# Substitutions in a minibinder against an Actinomycetota enoyl-CoA hydratase

The starting design is a helical, 94-residue minibinder that lies across strands and loops of its target, an enoyl-CoA hydratase from Actinomycetota. All structures and binding outcomes here are computed predictions, with no experimental measurements behind them.

Target: MRTLNAVDELRALVGERLGTSSWHEITQERIQAFADATEDWERIHVDPDRAAATPFGVTIAHGLFTLSLGPKFQYEVLEMNGHSLALNYGYDKVRWISPVKVGSRLRMSLDLLAHEPLEGGSIFRTRQHFEIEGQDKPACVAESLFAYFD

Starting design: RKFTEEDREERIEEFLEELEDRGYLEDEDDADFVEENLEIYANYLRKNLDKAEEAKEFFLNLLDFNLAGGSSDELRELLDEFFDDIYEAIEESR

Modelled complex:
């Protein structure tokens, strides 16, 4: 965990890896909860018998579920103080690469790519690299934008 | 001569180069996406050769829909030919 007390401290880390989270298990219960919340009940996510008939062999998490864990993983590696507001500002790129099978464990590494000043704040561009335990290729790679306002 | 994992890796690498030359891969992440799914297909066939047609359709749709901004006749034909080539290589090496 990096604890920073001013935006200038974060700006000084542009070009560096901010940290890597712990491993988290992706359970069928969590996949089902995401499906229910988003009303995306595609059978490859929620029907083990139908998923067993696919080359994946088991259910897989929605790509968006993996991506949605980004803020949670970021909170494990970065604590920012000294701002009045923080926003998940957007994404410039998202690519899903490997399927996240039920029972897999995920973690995220967070790289700080760039800083852009705003009136009254700052935008930081990060790279989110979602790993699957035991695999070389990632589940997802994303370039995420988050903003801190004074 | 048997169709080894190295032979498979070479076939996949050559196919990725062809896709890249034709503009279907925007970056290395696209290449990783394709490579991962072709490896899953090939590994699946080792124990499920009788299901090769269903697996081919599954991966053909997955890859075509997610590359080059969507479906194209050229991309589908390239994928179709590649999947058939891999099937034949695995079948002949049994």
């Amino acid at each position: 965990m990096r604890t920073l007390n001013a935006v200038d401290e974060l700006r000084a880390l542009v070009g560096e890896r901010l940290g890597t989270s712990s491993w988290h298990e992706i359970t069928q219960e969590r996949i089902q909860a995401f499906a229910d919340a988003t009303e995306d009940w595609e059978r490859i996510h929620v029907d083990p018998d139908r998923a067993a008939a696919t080359p994946f062999g088991v259910t897989i998490a929605h790509g968006l579920f993996t991506l949605s864990l980004g803020p949670k993983f970021q909170y494990e590696v970065l604590e920012m103080n000294g701002h009045s507001l923080a926003l998940n500002y957007g994404y410039d790129k998202v690519r899903w690469i490997s399927p996240v099978k039920v029972g897999s464990r995920l973690r995220m590494s967070l790289d700080l790519l760039a800083h852009e000043p705003l009136e009254g704040g700052s935008i930081f561009r990060t790279r989110q690299h979602f790993e699957i335990e035991g695999q070389d290729k990632p589940a997802c790679v994303a370039e995420s934008l988050f903003a801190y306002f004074d | 001569r048997k169709f080894t994992e190295e032979d498979r890796e070479e076939r996949i690498e050559e196919f990725l180069e062809e896709l890249e030359d034709r503009g279907y891969l925007e970056d290395e992440d696209d290449a990783d996406f394709v490579e991962e799914n072709l490896e899953i297909y090939a590994n699946y066939l080792r124990k499920n050769l009788d299901k090769a047609e269903e697996a081919k359709e599954f991966f053909l749709n997955l890859l075509d829909f997610n590359l080059a901004g969507g479906s194209s006749d050229e991309l589908r034909e390239l994928l179709d030919e590649f999947f058939d080539d891999i099937y034949e290589a695995i079948e002949e090496s049994r």

Binder helix 2 supplies most of the interface. Its D29, D30, E35 and E39, with loop residue D27, form salt bridges to target K93, R95 and K137. Binder D32 and F33 rest against target I97, and binder E36 hydrogen-bonds to target S98. Binder I40, Y44, F58 and F59 gather around the target's T54–P55–F56 loop.

Each step makes substitutions in the binder and is compared with the reference, the best design up to that point.

## Step 1: N66L

N66L is predicted to bind far worse than the starting design. Binder N66, in helix 3, makes a backbone hydrogen bond with target R95, whereas the variant cannot be placed reliably. Leucine may suit these polar surroundings poorly, but a backbone contact alone does not explain the drop.

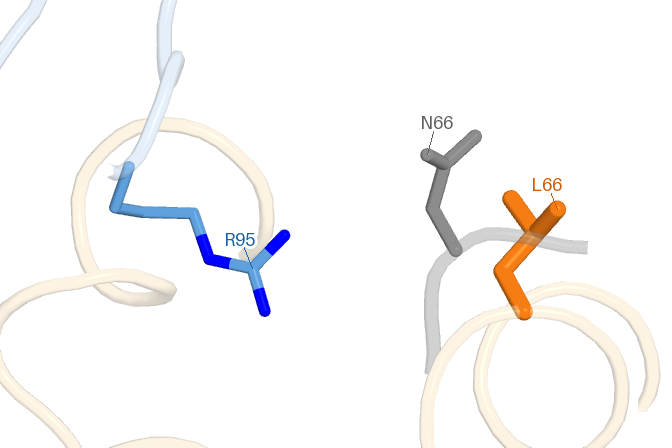
N66L overlaid on the earlier pose near target R95, with the old side chain gray, the new one orange and target residues blue. The close-ups each come from a single predicted structure, whose polar contacts are dashed; the text follows the consensus of the predictions, so the two can differ.

## Step 2: D29E and D32V

With D29E and D32V, the design is less likely to bind, by the model. Binder E29 keeps the salt bridge to target K93 and also reaches V141. Binder V32 still touches target I97 and K137, but E35 loses its bridge to K137. Removing an acid beside that lysine may be the cost.

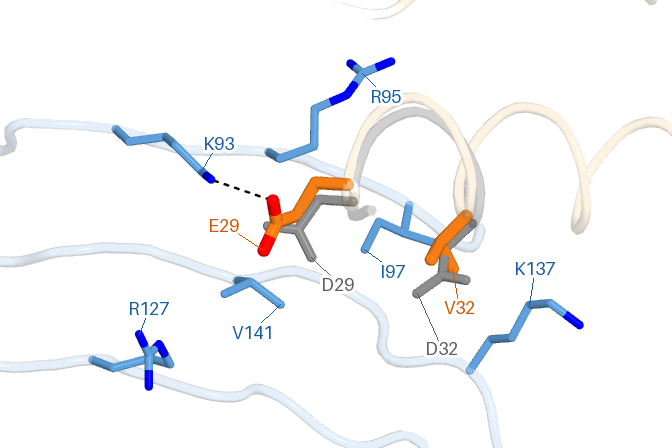
D29E and D32V with target K93, R95, I97, R127, K137 and V141.

## Step 3: E35R and F58A

E35R with F58A gives far worse predicted binding, and no dependable pose. The first puts a positive charge where the binder paired with target K137. The second removes the helix 3 ring covering target T54, P55 and F56. Either could be responsible.

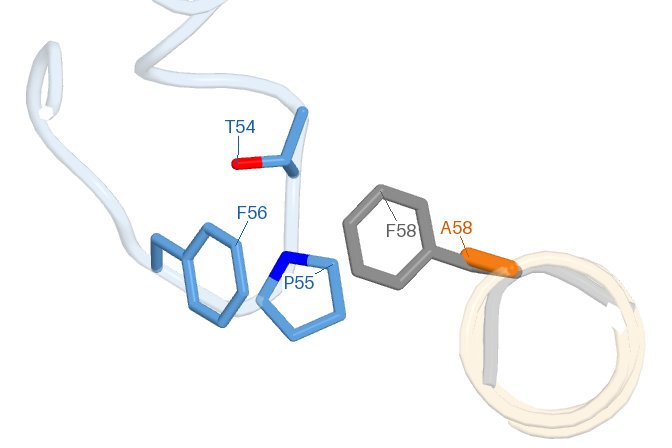
F58A overlaid on the earlier pose, with target T54, P55 and F56.

## Step 4: E35M and Y44G

The model rates E35M with Y44G far less likely to bind, and leaves its placement uncertain. Methionine cannot form binder E35's salt bridge to target K137. Glycine removes the ring lying against target P55 and may also loosen helix 2.

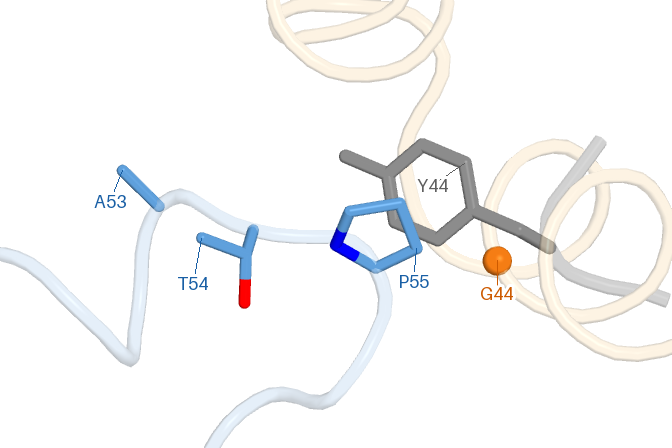
Y44G with target A53, T54 and P55.

## Step 5: D29S, Y44L and F59I

Together, D29S, Y44L and F59I are predicted to bind far worse. Serine gives up the charge that pairs with target K93, while smaller aliphatic side chains replace rings beside target P55. With no trustworthy pose, the effects cannot be separated.

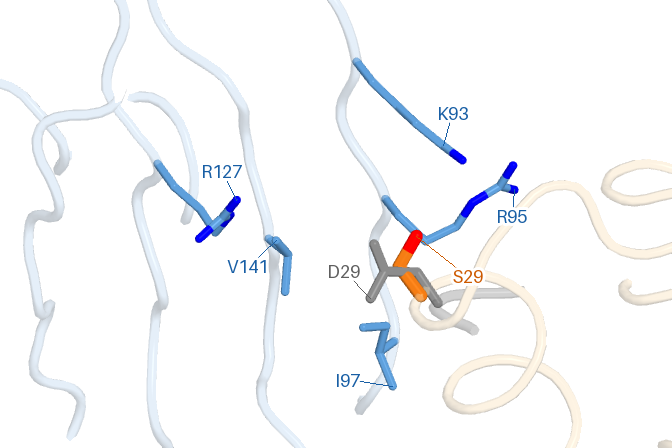
D29S with target K93, R95, I97, R127 and V141.

## Step 6: Y44S and F58Y

Predicted binding is worse with Y44S and F58Y. Binder S44 still touches target P55, but Y58 keeps only target F56, losing T54 and P55. Binder D29 also parts from target K93, and F59 from target F56, although E36 gains target I97. Thinner coverage of the loop plausibly contributes.

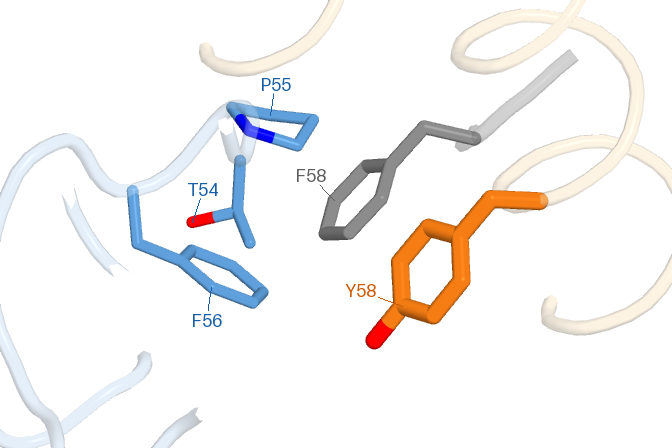
F58Y with target T54, P55 and F56.

## Step 7: D27W, A55S and F59E

A design carrying D27W, A55S and F59E is far less likely to bind, by the model, which finds no convincing pose. Tryptophan removes an acid paired with target K93. Serine adds polarity where binder A55 grazes target P55, and glutamate brings charge to a position facing the nonpolar P55 and F56.

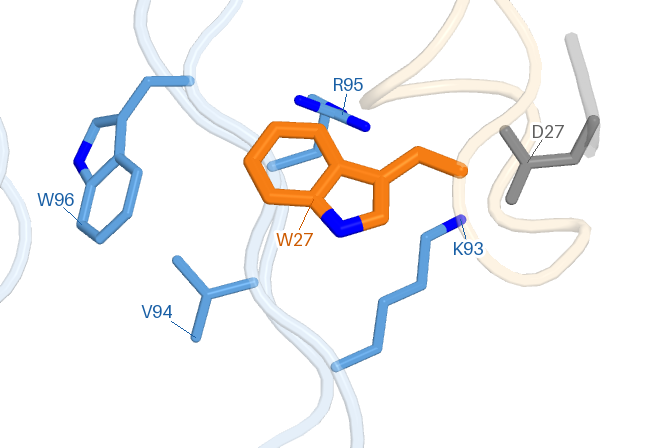
D27W overlaid on the earlier pose, with target K93, V94, R95 and W96.

## Step 8: F59I and L62A

F59I with L62A is predicted to bind worse. Binder I59 holds target P55 but loses F56, and A62 gives up leucine's faint contact with that same ring. Binder I40 gains target P55, yet trimming both helix 3 side chains may leave target F56 too exposed.

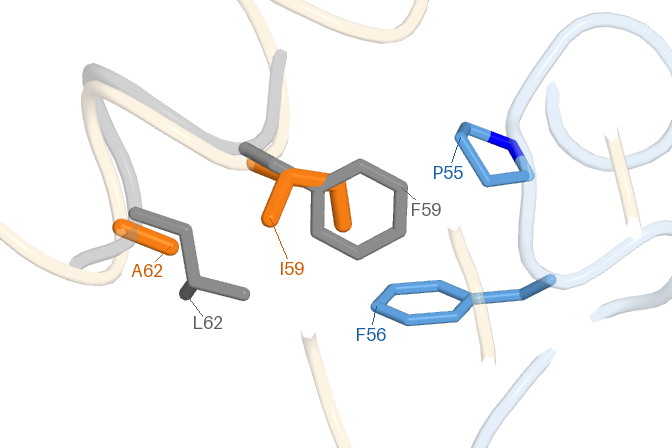
F59I and L62A with target P55 and F56.

## Step 9: F59M

F59M is predicted to bind better and becomes the reference. Binder M59 touches target P55 but no longer F56, and I40 gains target P55. Binder D29 lies less closely against target K93 but keeps the salt bridge. The changes around the loop resemble those in step 8, so contacts alone do not explain the gain. Flexible, unbranched methionine may fit more easily.

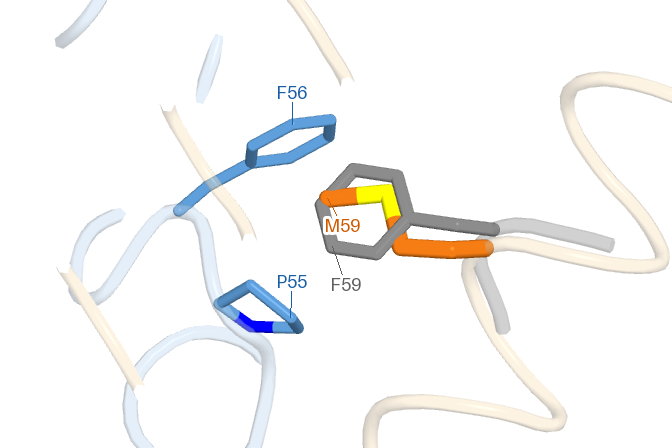
F59M with target P55 and F56.

## Step 10: E36L and F58L

Adding E36L and F58L to the new reference makes predicted binding far worse, with no reliable placement. Leucine cannot reproduce binder E36's hydrogen bond to target S98, and at binder position 58 it offers the target loop less surface than phenylalanine. The pair does not show which matters.

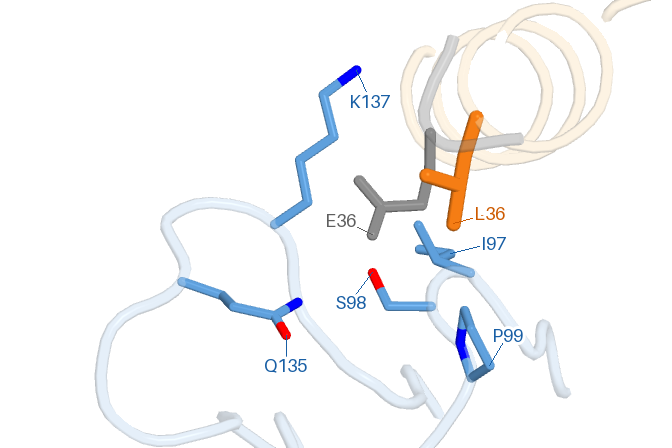
E36L with target I97, S98, P99, Q135 and K137.

## Step 11: F33H, E36Q and Y44F

By the model, F33H, E36Q and Y44F leave the design far less likely to bind. Binder H33 trades phenylalanine's packing against target R95 and I97 for hydrogen bonds to the backbone of W96 and I97. Binder Q36 loses the hydrogen bond to target S98, while F44 adds contact with target T54. The links from binder E39 to target K137 and from binder N66 to target R95 disappear. The new polar contacts apparently do not offset the losses.

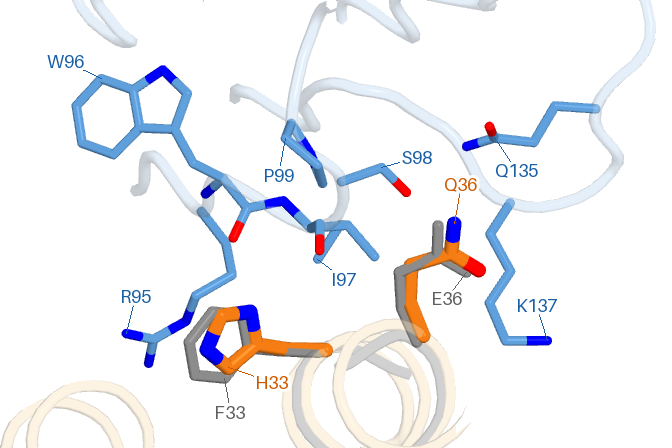
E36Q and F33H with target R95, W96, I97, S98, P99, Q135 and K137.

## Step 12: D30K, E54K and F58D

The combination of D30K, E54K and F58D is predicted to bind far worse. Binder K30 only brushes target R95, a like charge, where aspartate formed a salt bridge. Binder K54 loses a marginal contact with target A53, and D58 leaves the target loop altogether. Binder Y44 gains a hydrogen bond to the backbone of target A53, but binder F33 and N66 lose target R95, and E36 loses its bond to target S98.

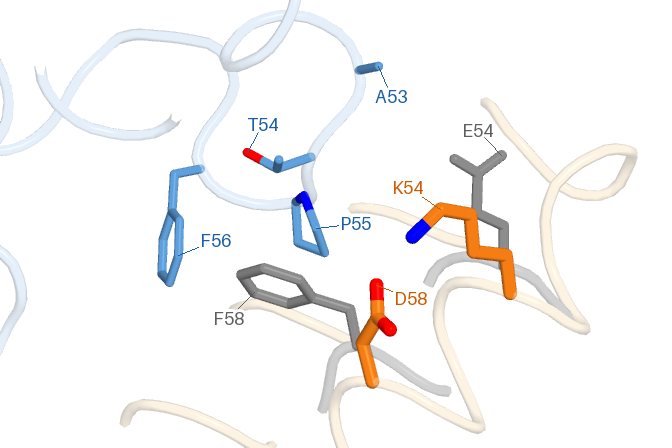
F58D and E54K with target A53, T54, P55 and F56.

## Step 13: D29E, E39T and N43E

D29E, E39T and N43E leave predicted binding about the same, so the reference stays. Binder E29 preserves aspartate's contacts with target K93, R95 and I97, and binder position 43 remains clear of the target. Binder T39 loses the bridge to target K137, suggesting that this bridge is dispensable.

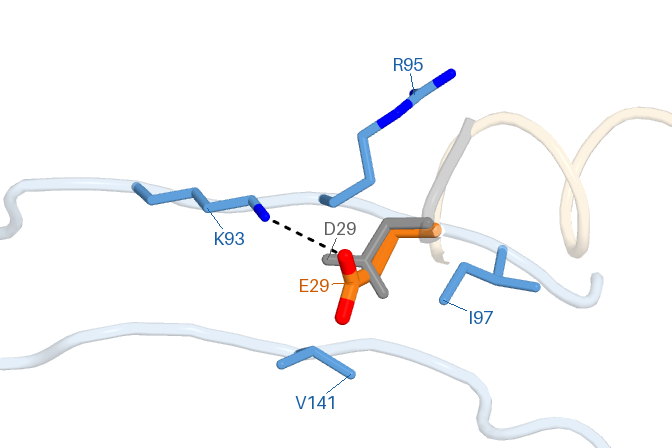
D29E with target K93, R95, I97 and V141.

## Step 14: E36V and A55G

With E36V and A55G, the design is more likely to bind, by the model, and both are carried forward. Binder V36 sits against target S98 and K137 without the hydrogen bond, while G55 grazes target P55 as alanine did. Binder D32 gains a salt bridge to target K137, as E39 loses its own and E35 loses close packing there. A compact residue at 36 may let the lysine change partners, though neither substitution is tested alone.

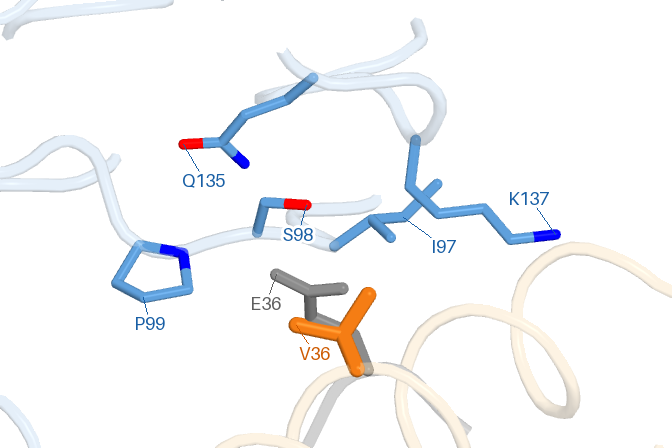
E36V with target I97, S98, P99, Q135 and K137.

## Step 15: D29E, N37H and L62Y

D29E, N37H and L62Y are predicted to bind better, and all enter the reference. Binder H37 and Y62 now lie against target F56, which their predecessors only skimmed. Binder E29 keeps the same partners, D27 switches its bridge from target K93 to R95, and N66 loses its backbone bond. Added rings around target F56 are the likeliest explanation, since D29E also appears in the neutral step 13.

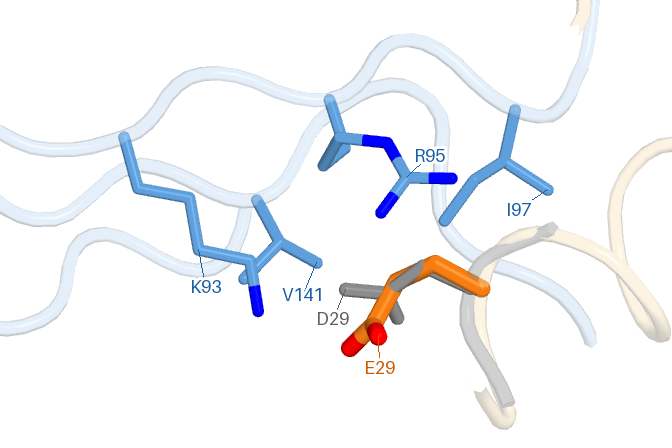
D29E with target K93, R95, I97 and V141.

## Step 16: E9K, Y24H and L78A

The model sees little difference in binding with E9K, Y24H and L78A, and they are not kept. These binder positions, in helix 1, a loop and helix 4 respectively, make no lasting target contact before or after.

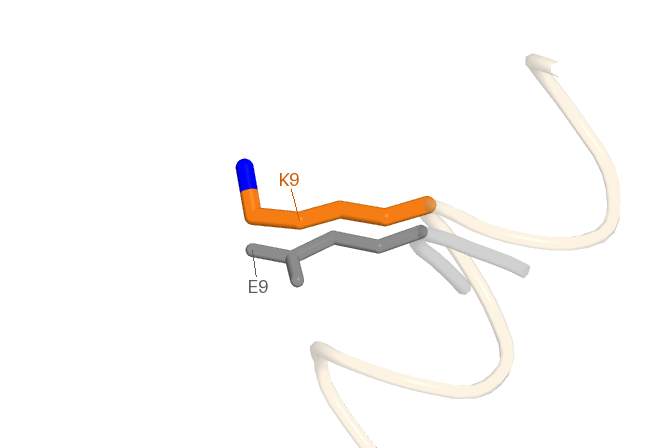
E9K, with no target residue near enough to be drawn.

## Step 17: L78A

L78A alone leaves predicted binding essentially unchanged, and the reference stands. Neither side chain engages the target, consistent with step 16.

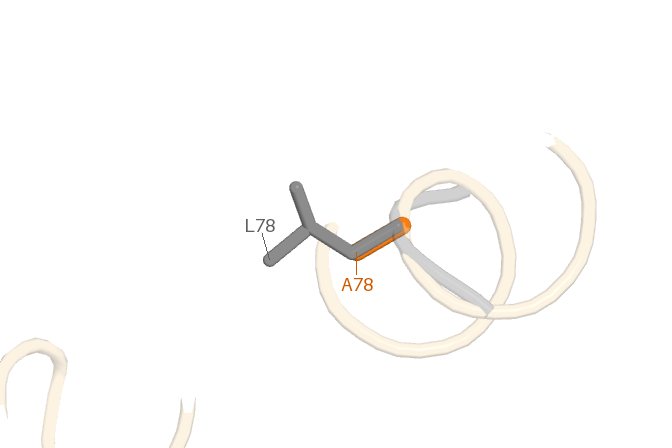
L78A, with no target residue within drawing range.

## Step 18: E29D, F33Y and I40M

E29D, F33Y and I40M are predicted to bind worse. Each new residue keeps its target partners: K93, R95 and I97 for binder D29, I97 for Y33, and P55, F56 and P99 for M40. Binder D27 regains a bridge to target K93, but H37 loses target F56. That loss may matter, although the contacts do not tie it to one substitution.

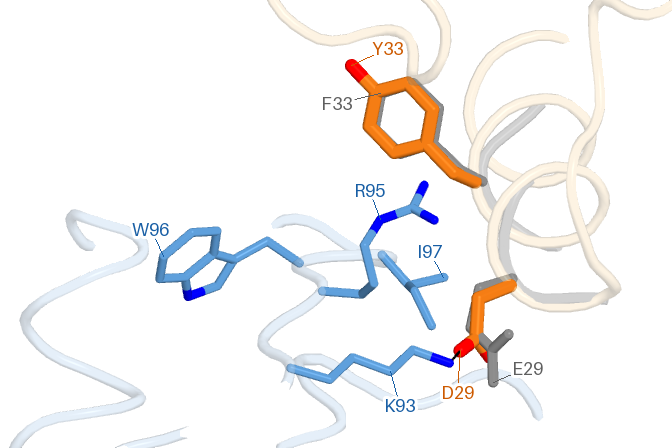
E29D and F33Y with target K93, R95, W96 and I97.

## The resulting design

The best design comes from step 15 and carries D29E, E36V, N37H, A55G, F59M and L62Y. It has a confidently modelled interface and is predicted to bind far better than the start.

Final design: RKFTEEDREERIEEFLEELEDRGYLEDEEDADFVEVHLEIYANYLRKNLDKAEEGKEFMLNYLDFNLAGGSSDELRELLDEFFDDIYEAIEESR

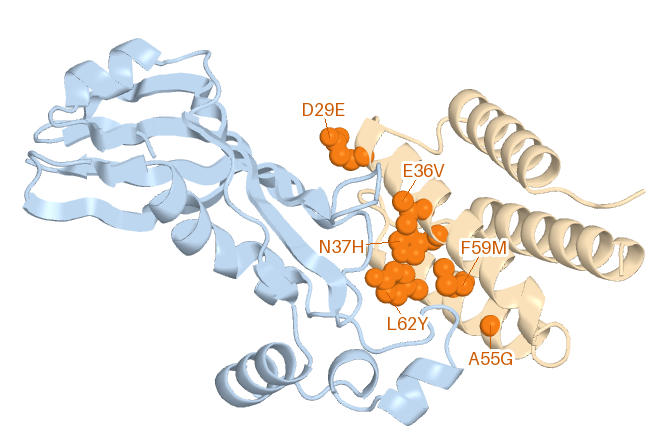
The whole final complex, with the target pale blue, the binder pale orange and side chains that differ from the start as orange spheres.

## What this target wants from a binder

The predictions favor close, largely nonpolar coverage of the target's T54–P55–F56 loop. Binder F58 spans it, supported by I40, Y44 and M59, with the rings of H37 and Y62 against target F56. Methionine at binder position 59 is the only gain isolated by a single substitution. Every variant replacing binder F58 or Y44 fares worse, though always alongside other changes.

The predictions also favor acids facing the target's basic residues: binder E29 for K93, D27 and D30 for R95, and D32 and E35 for K137. Between these, binder F33 covers target I97, and a compact V36 fits beside target S98. The salt bridge from binder E39 and the hydrogen bond from E36 appear expendable.

The modelled results argue against positive charges opposite target R95 or K137, acids at binder positions 58 and 59, smaller side chains at 44 and 58, and leucine at 66. The substitutions tried away from the interface bring no predicted benefit.